Substitutions in a minibinder against a PIN domain protein

The target, a PIN domain protein (possibly one domain of it): MKVTLDTNVLISGTFWSGDSFRILELIDKKKIKCALSEEIIKEYYKIANSDEIIEKKENKKLIISKIVSKVISDSDIVHPKRRINVVKDDPDDNKILECAYAAKVDYIITQDNHLLKLKEFEGIKIINPGDLLKKIIK

The starting minibinder, 89 residues: SRAEREEYQDLQAQARVIPIRVEFLAEAVEEGARRAGPGAEPIRAARREQLARGRETERIARGPEPLPVLRAAMQAFLRATDELLDQLQ

Predicted starting complex, target first:
Amino acid sequence: MKVTLDTNVLISGTFWSGDSFRILELIDKKKIKCALSEEIIKEYYKIANSDEIIEKKENKKLIISKIVSKVISDSDIVHPKRRINVVKDDPDDNKILECAYAAKVDYIITQDNHLLKLKEFEGIKIINPGDLLKKIIK
Amino acid sequence: SRAEREEYQDLQAQARVIPIRVEFLAEAVEEGARRAGPGAEPIRAARREQLARGRETERIARGPEPLPVLRAAMQAFLRATDELLDQLQ
Repeated sequence: MKVTLDTNVLISGTFWSGDSFRILELIDKKKIKCALSEEIIKEYYKIANSDEIIEKKENKKLIISKIVSKVISDSDIVHPKRRINVVKDDPDDNKILECAYAAKVDYIITQDNHLLKLKEFEGIKIINPGDLLKKIIK
Repeated sequence: SRAEREEYQDLQAQARVIPIRVEFLAEAVEEGARRAGPGAEPIRAARREQLARGRETERIARGPEPLPVLRAAMQAFLRATDELLDQLQ
């Protein structure tokens, strides 16, 4: 099973417990394969290093750096060649589609309603973190 | 073979993000070295090795080195990164 996580799922799993964190654990245990693009990695790093998040988690900076570095090391890296403009008001959502298409993933994991409304993109299913866990646990 | 060509391209893709992976850790390395004070040399040595393995892997990935050479270089970069992260604990 191969997935692309949107940036908010990556961040939520890195900084907080919950369904996104459980998905990152499955990636670490090699039960799921994650695919990322350079554009998603840049956004992930930008948010993980932002002053807003760092102020809330100051004592955990080294732990967060280890988690982020491990997620990237465990992931396939793709460089999309196709520009996708399906979600017109959200370029960040379109870059998730571009990564997922280039990597030929089974699922896009997101909580973004713009992406979730699509339900599917060219054979790639779009679901939230909780629904992915239900598929794996069963 | 097709499988070897695909692996080569995957390693090239991974090599293209080495600069941003290295940059991401810069603040954690400086913070860890500052906190270690006189004991910072293991951190700084691990960082120098990571940087050297990263530059070498990027150079090899530009070509025309064969797959086993690029694979070994990437593995060395990843091991150096893991060692650096262990030193930061």

The site ran across helical target residues from E38 to N49 and from K61 to S73, and along a loop from S75 to H79. The binder laid its first helix over this surface, while its third helix met target L62 and K66. All structures and effects here came from computation, and none was measured experimentally. Each round made one substitution in the template, meaning the best design up to that point.

1. L to R at position 85 scored far below the template. On the binder's third helix, L85 had rested against target K66, whereas the arginine variant could not be placed reliably. Putting a positive charge beside that lysine may have caused repulsion.

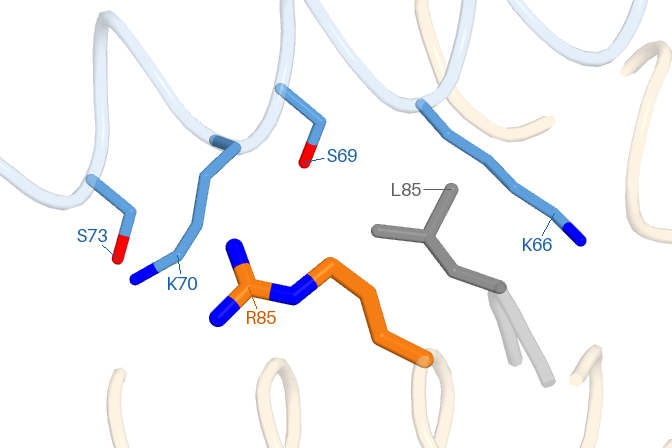
L to R at binder position 85, with the old side chain gray, the new one orange, and target K66, S69, K70 and S73 blue. In every panel, a dashed line is a polar contact in that particular model; the description keeps to bonds found in a majority of the models.

2. A to N at position 13 was predicted to boost binding. This first-helix alanine had offered only a backbone hydrogen bond to target H79. Asparagine hydrogen-bonded to the backbone of target I77 and lay against I77 and H79, suggesting that its short amide suited the exposed loop. Binder Q14 also gained hydrogen bonds to the target backbone at I72 and S75, and binder I20 reached target E38. N13 was carried forward.

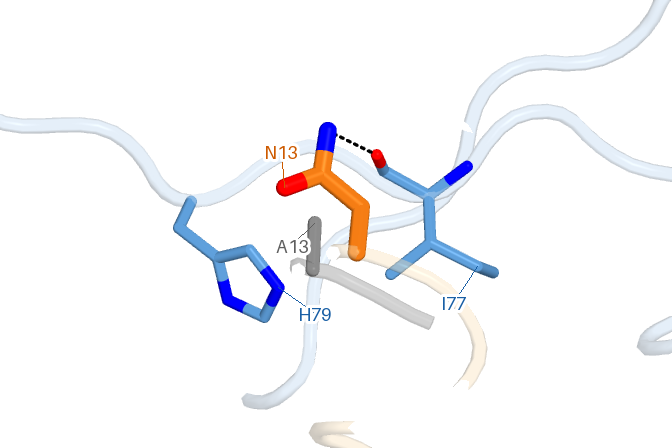
A to N at binder position 13, with target I77 and H79.

3. With R to P at position 21, predicted binding fell sharply. From the first helix, R21 had hydrogen-bonded to target S69 and S73 and leaned on I72 and S73. The proline variant had no dependable binding mode. Proline cannot donate those bonds and probably strained the helix as well.

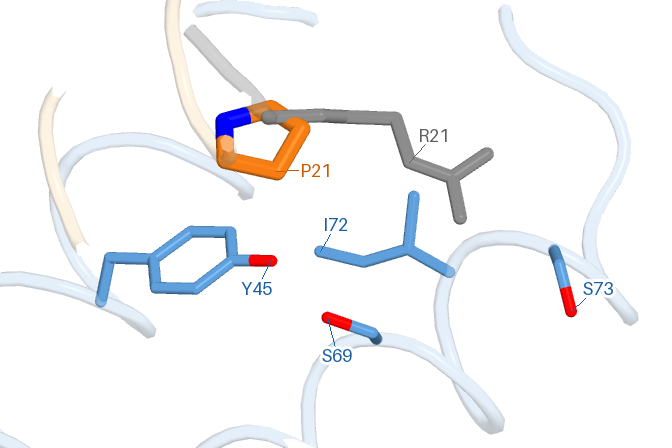
R to P at binder position 21, with target Y45, S69, I72 and S73.

4. R to K at position 35 scored about level with the template. The arginine, late in the first helix, had only grazed target E58, and lysine made no lasting contact, so there was apparently little to lose. R35 stayed.

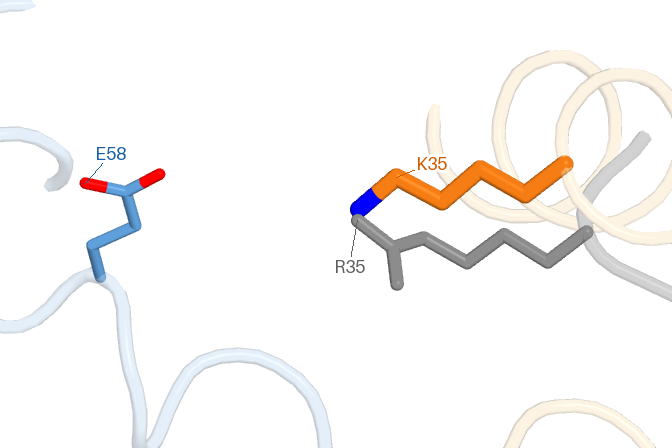
R to K at binder position 35, with target E58.

5. R to K at position 16 left predicted binding essentially unchanged. Both side chains reached from the first helix to lie against target H79, which suggests that either long, flexible cation could serve. The template kept R16.

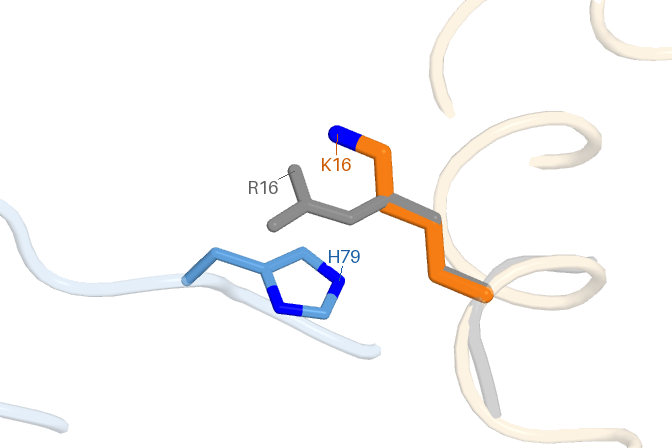
R to K at binder position 16, with target H79.

6. R to E at position 21 scored far below the template. The arginine's bonds to target S69 and S73 gave way to a complex too uncertain to interpret. Glutamate is shorter, oppositely charged and normally an acceptor, so it presumably could not stand in for a long hydrogen-bond donor.

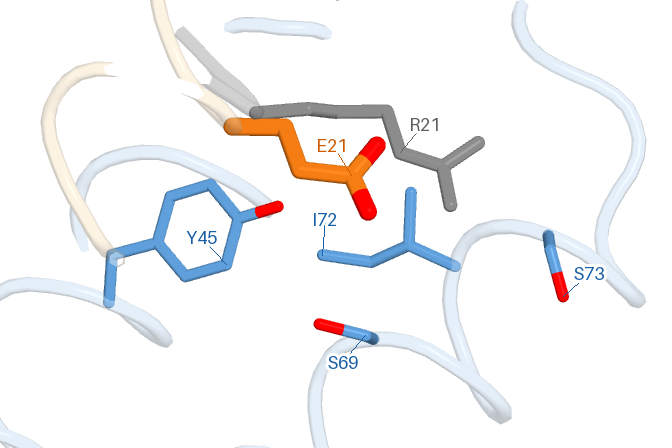
R to E at binder position 21, with target Y45, S69, I72 and S73.

7. F to R at position 24 was predicted to diminish binding greatly. The phenylalanine, on the first helix, had sat against target Y45, N49, S65 and V68. No trustworthy placement emerged with arginine, perhaps because this partly nonpolar patch could not accommodate a large charged group.

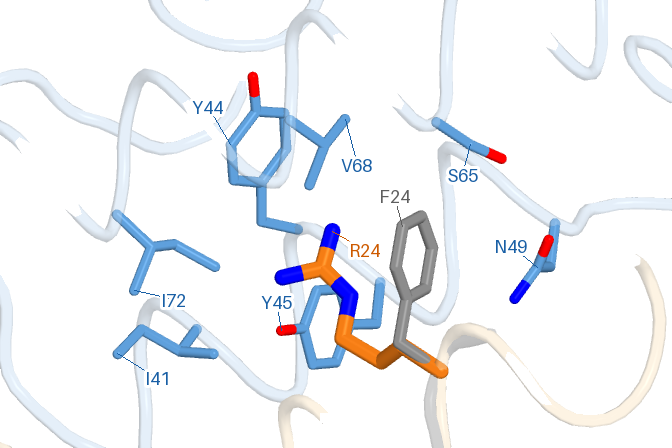
F to R at binder position 24, overlaid on the earlier design's pose, with target I41, Y44, Y45, N49, S65, V68 and I72.

8. R to T at position 21 came out far below the template, and the binder's position on the target became uncertain. Threonine can hydrogen-bond, but it was probably too short to span target S69 and S73 as arginine had. Its branching near the backbone also tends to disfavor helices.

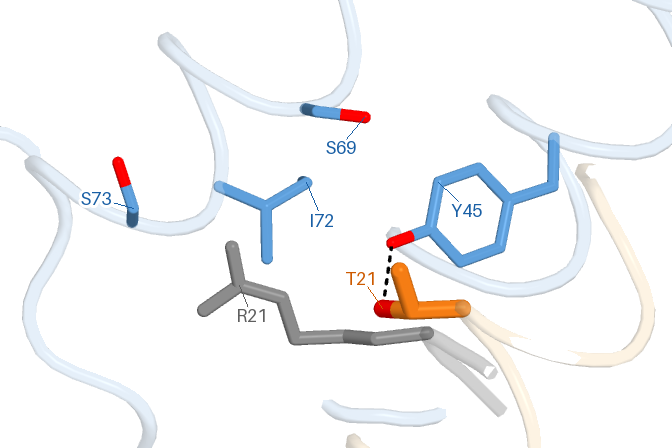
R to T at binder position 21, with target Y45, S69, I72 and S73.

9. R to Q at position 21 scored below the template. Glutamine kept the contact with target I72 but lost the hydrogen bonds to S69 and S73, and binder Q14 lost its bond to the backbone of target S75. The penalty was milder than with proline, glutamate or threonine, plausibly because a fairly long, neutral side chain preserved some of arginine's packing.

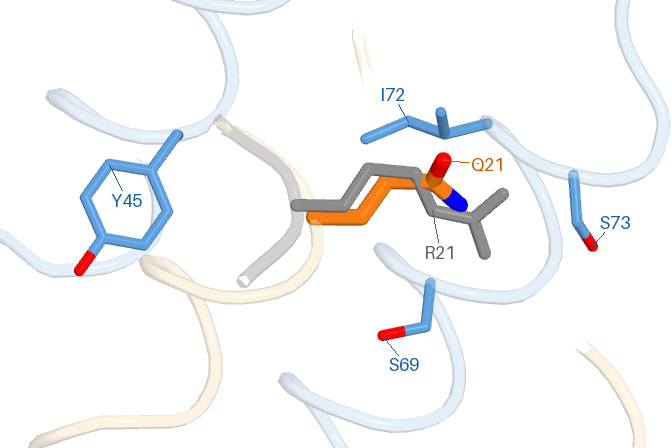
R to Q at binder position 21, with target Y45, S69, I72 and S73.

10. N to K at position 13 was predicted to diminish binding. Lysine still touched target I77 and H79, and its backbone hydrogen-bonded to H79, but asparagine's bond to the I77 backbone was gone. That specific bond seemed to matter more than simply covering the loop.

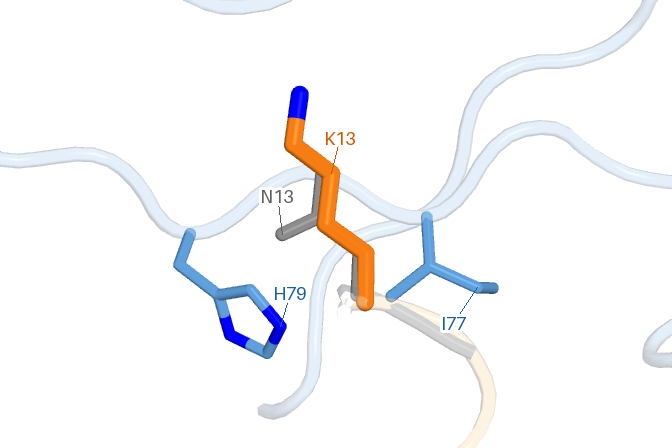
N to K at binder position 13, with target I77 and H79.

11. F to G at position 24 scored above the template. The ring's contacts with target Y45, N49, S65 and V68 were replaced by a hydrogen bond from the glycine backbone to N49. Binder L85 picked up target S65, while binder Q14 lost its hydrogen bonds to the target backbone and its firm contact with I77. Glycine usually costs both packing and helix stability, but here removing the side chain may have let the helix settle closer, which the bulky arginine would not have allowed. G24 joined N13 in the template.

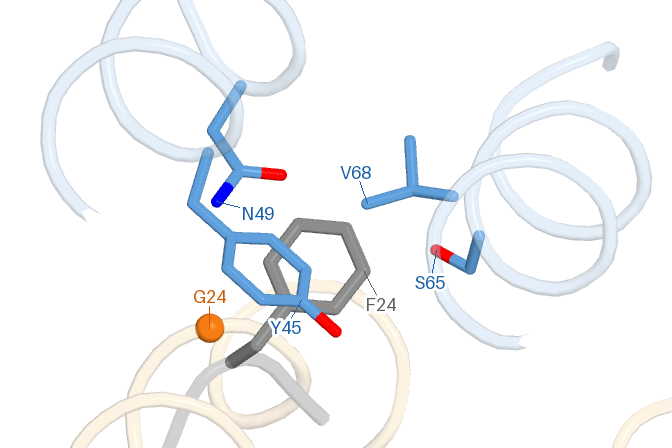
F to G at binder position 24, with target Y45, N49, S65 and V68.

12. Q to F at position 14 brought a large drop in predicted binding. In this template the first-helix glutamine only brushed target I77. Phenylalanine pressed against it, but the binder shifted on the target. The rigid ring may have fitted only by disturbing the rest of the interface.

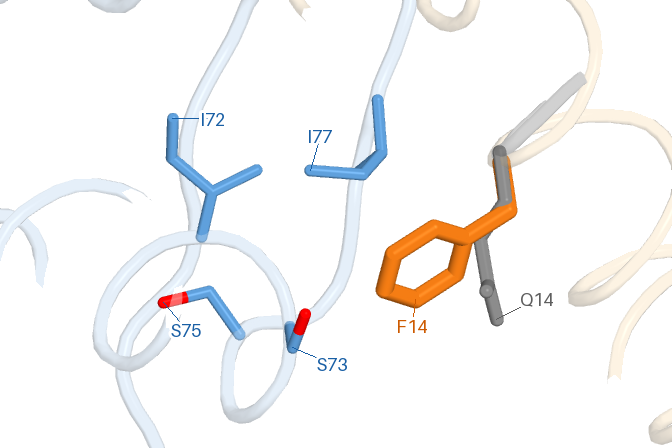
Q to F at binder position 14, with target I72, S73, S75 and I77.

13. I to Y at position 20 scored far below the template. Isoleucine, midway along the first helix, had nestled among target E38, I41 and K42. Tyrosine hydrogen-bonded to E38 and touched K42 and Y45, but gave up I41. Binder N13 also lost its contacts with target H79, and binder R21 its bond to target S73. The extra bulk apparently cost more elsewhere than the new bond returned.

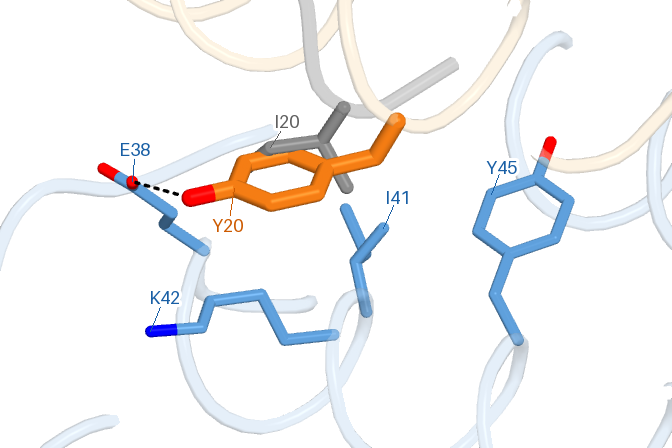
I to Y at binder position 20, with target E38, I41, K42 and Y45.

14. R to W at position 16 was predicted to diminish binding. Tryptophan lay against target H79 as arginine had, but its neighbors rearranged. Binder N13 traded its packing and backbone bond with H79 for a side-chain bond, binder V17 lost target E38, and binder Q14 gained bonds to the target backbone at I72 and S73. These mixed changes did not clearly explain the decline.

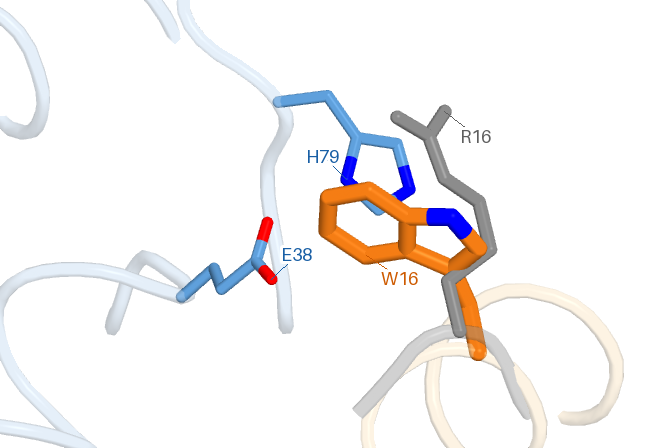
R to W at binder position 16, with target E38 and H79.

15. L to H at position 85 scored on a par with the template. Histidine kept the contacts with target S65 and K66 and added a hydrogen bond to S69, and binder Q14 regained its earlier contacts. However, binder R21 lost a bond to target S69, and binder D86 lost its salt bridge with target K66. Gains and losses may have cancelled, with the smaller, mostly neutral histidine tolerated where arginine had not been. L85 was retained.

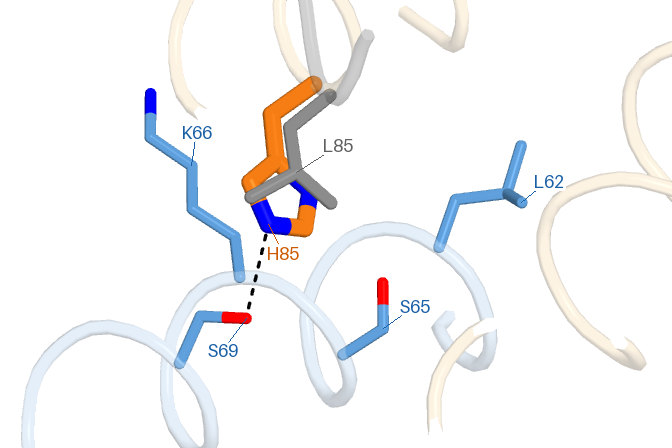
L to H at binder position 85, with target L62, S65, K66 and S69.

16. Q to A at position 89 made no real difference to predicted binding. The binder's terminal glutamine had rested on target L62, which alanine scarcely reached, while binder L25 gained a contact with target S65. The terminal contact looked dispensable, though Q89 stayed in the template.

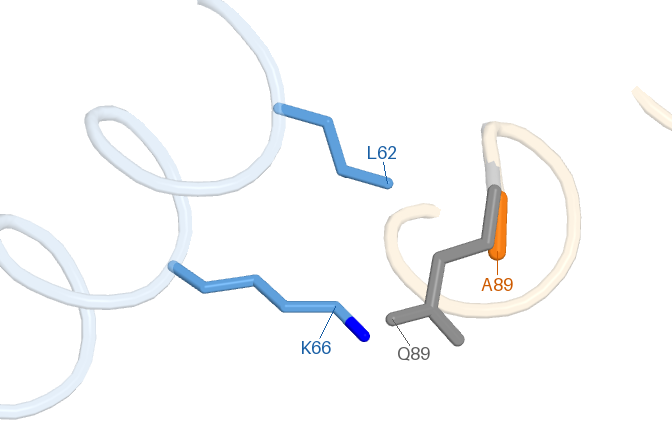
Q to A at binder position 89, with target L62 and K66.

17. A to I at position 33 scored much like the template and was not kept. Neither residue at this first-helix position made sustained contact with the target, so the added nonpolar surface probably had nothing there to bury.

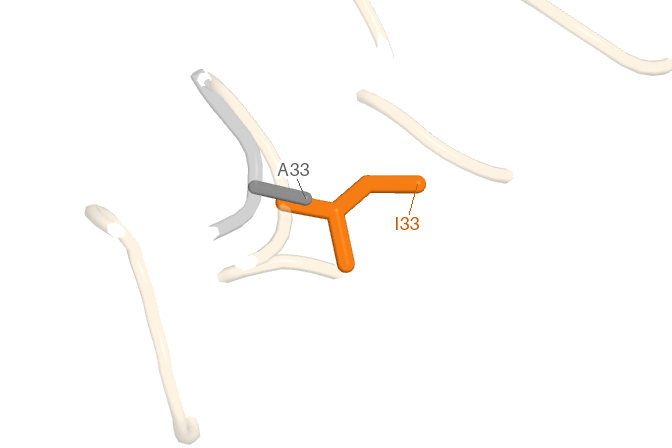
A to I at binder position 33, with no target residue near enough to draw.

18. R to A at position 21 was predicted to diminish binding severely. Arginine had still been bonding to target S69 and S73 and touching I72, and with alanine no convincing complex emerged. A methyl group can supply neither that reach nor those bonds. Since alanine favors helices, this pointed to the lost side-chain interactions as the main problem.

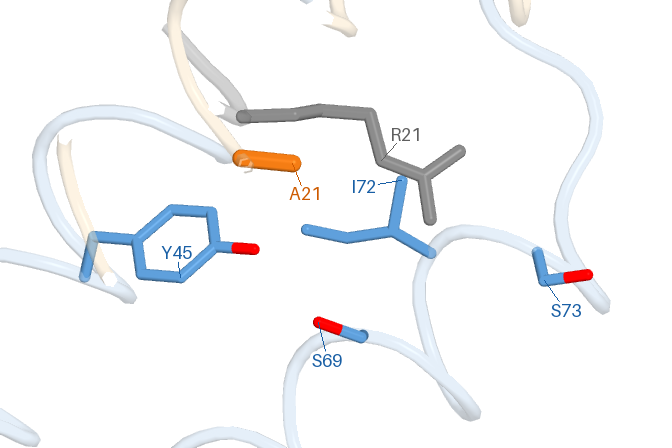
R to A at binder position 21, with target Y45, S69, I72 and S73.

19. A to L at position 28 scored above the template. This first-helix alanine had touched only target K61, whereas leucine covered both K61 and L62, probably burying more of their nonpolar surface. Binder Q14 recovered its bonds to the target backbone at I72 and S75 and its contact with I77. Together these gains apparently outweighed losing the salt bridge from binder E27 to target K61 and the contact of binder L85 with target S65. L28 was kept.

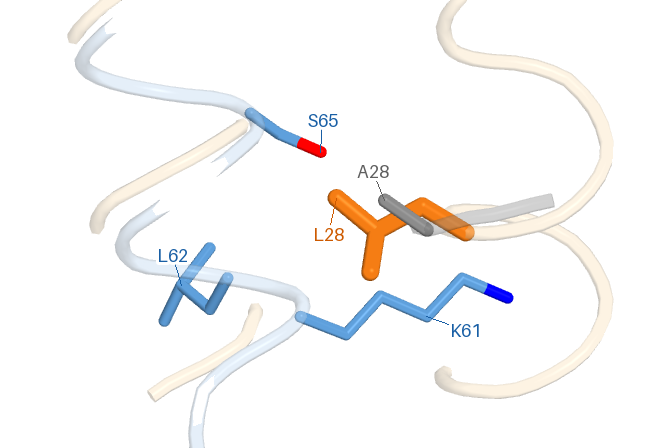
A to L at binder position 28, with target K61, L62 and S65.

The best design overall combined N13, G24 and L28 and scored far above the start, with a confidently predicted interface.

Its sequence: SRAEREEYQDLQNQARVIPIRVEGLAELVEEGARRAGPGAEPIRAARREQLARGRETERIARGPEPLPVLRAAMQAFLRATDELLDQLQ

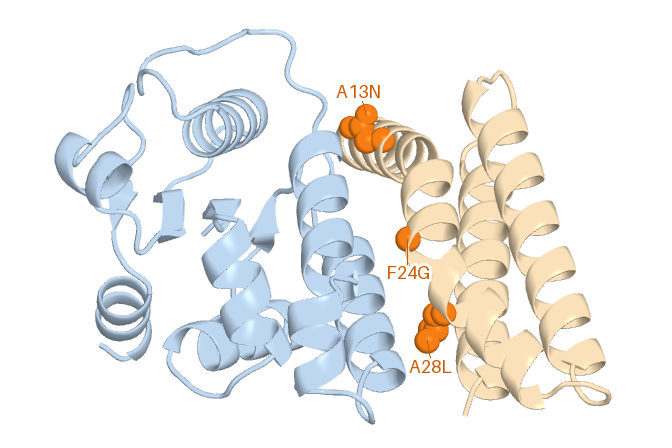
The whole final complex, with the target pale blue, the binder pale orange, and the side chains that differ from the start as orange spheres.

The predictions favored a binder whose first helix carried most of the interface. The clearest requirement was arginine at position 21, bonding to target S69 and S73, since every replacement tried scored lower. Along the target loop, they favored asparagine at binder position 13 and glutamine at 14, both amides able to bond to exposed backbone, with arginine or lysine at 16 against target H79. Over the target helices, the preferred binder residues were isoleucine at 20, glycine at 24 beside target N49, and leucine at 28 against target K61 and L62. Position 85 accepted leucine or histidine. In the final model, binder V17 added nonpolar packing, and binder E31 and D86 paired with target K61 and K66, though these positions were never varied.

The choices to avoid, as predicted, were aromatic rings at binder positions 14, 16 and 20, arginine at 24 or 85, and lysine in place of N13. The substitutions tried at the peripheral positions 33, 35 and 89 mattered little.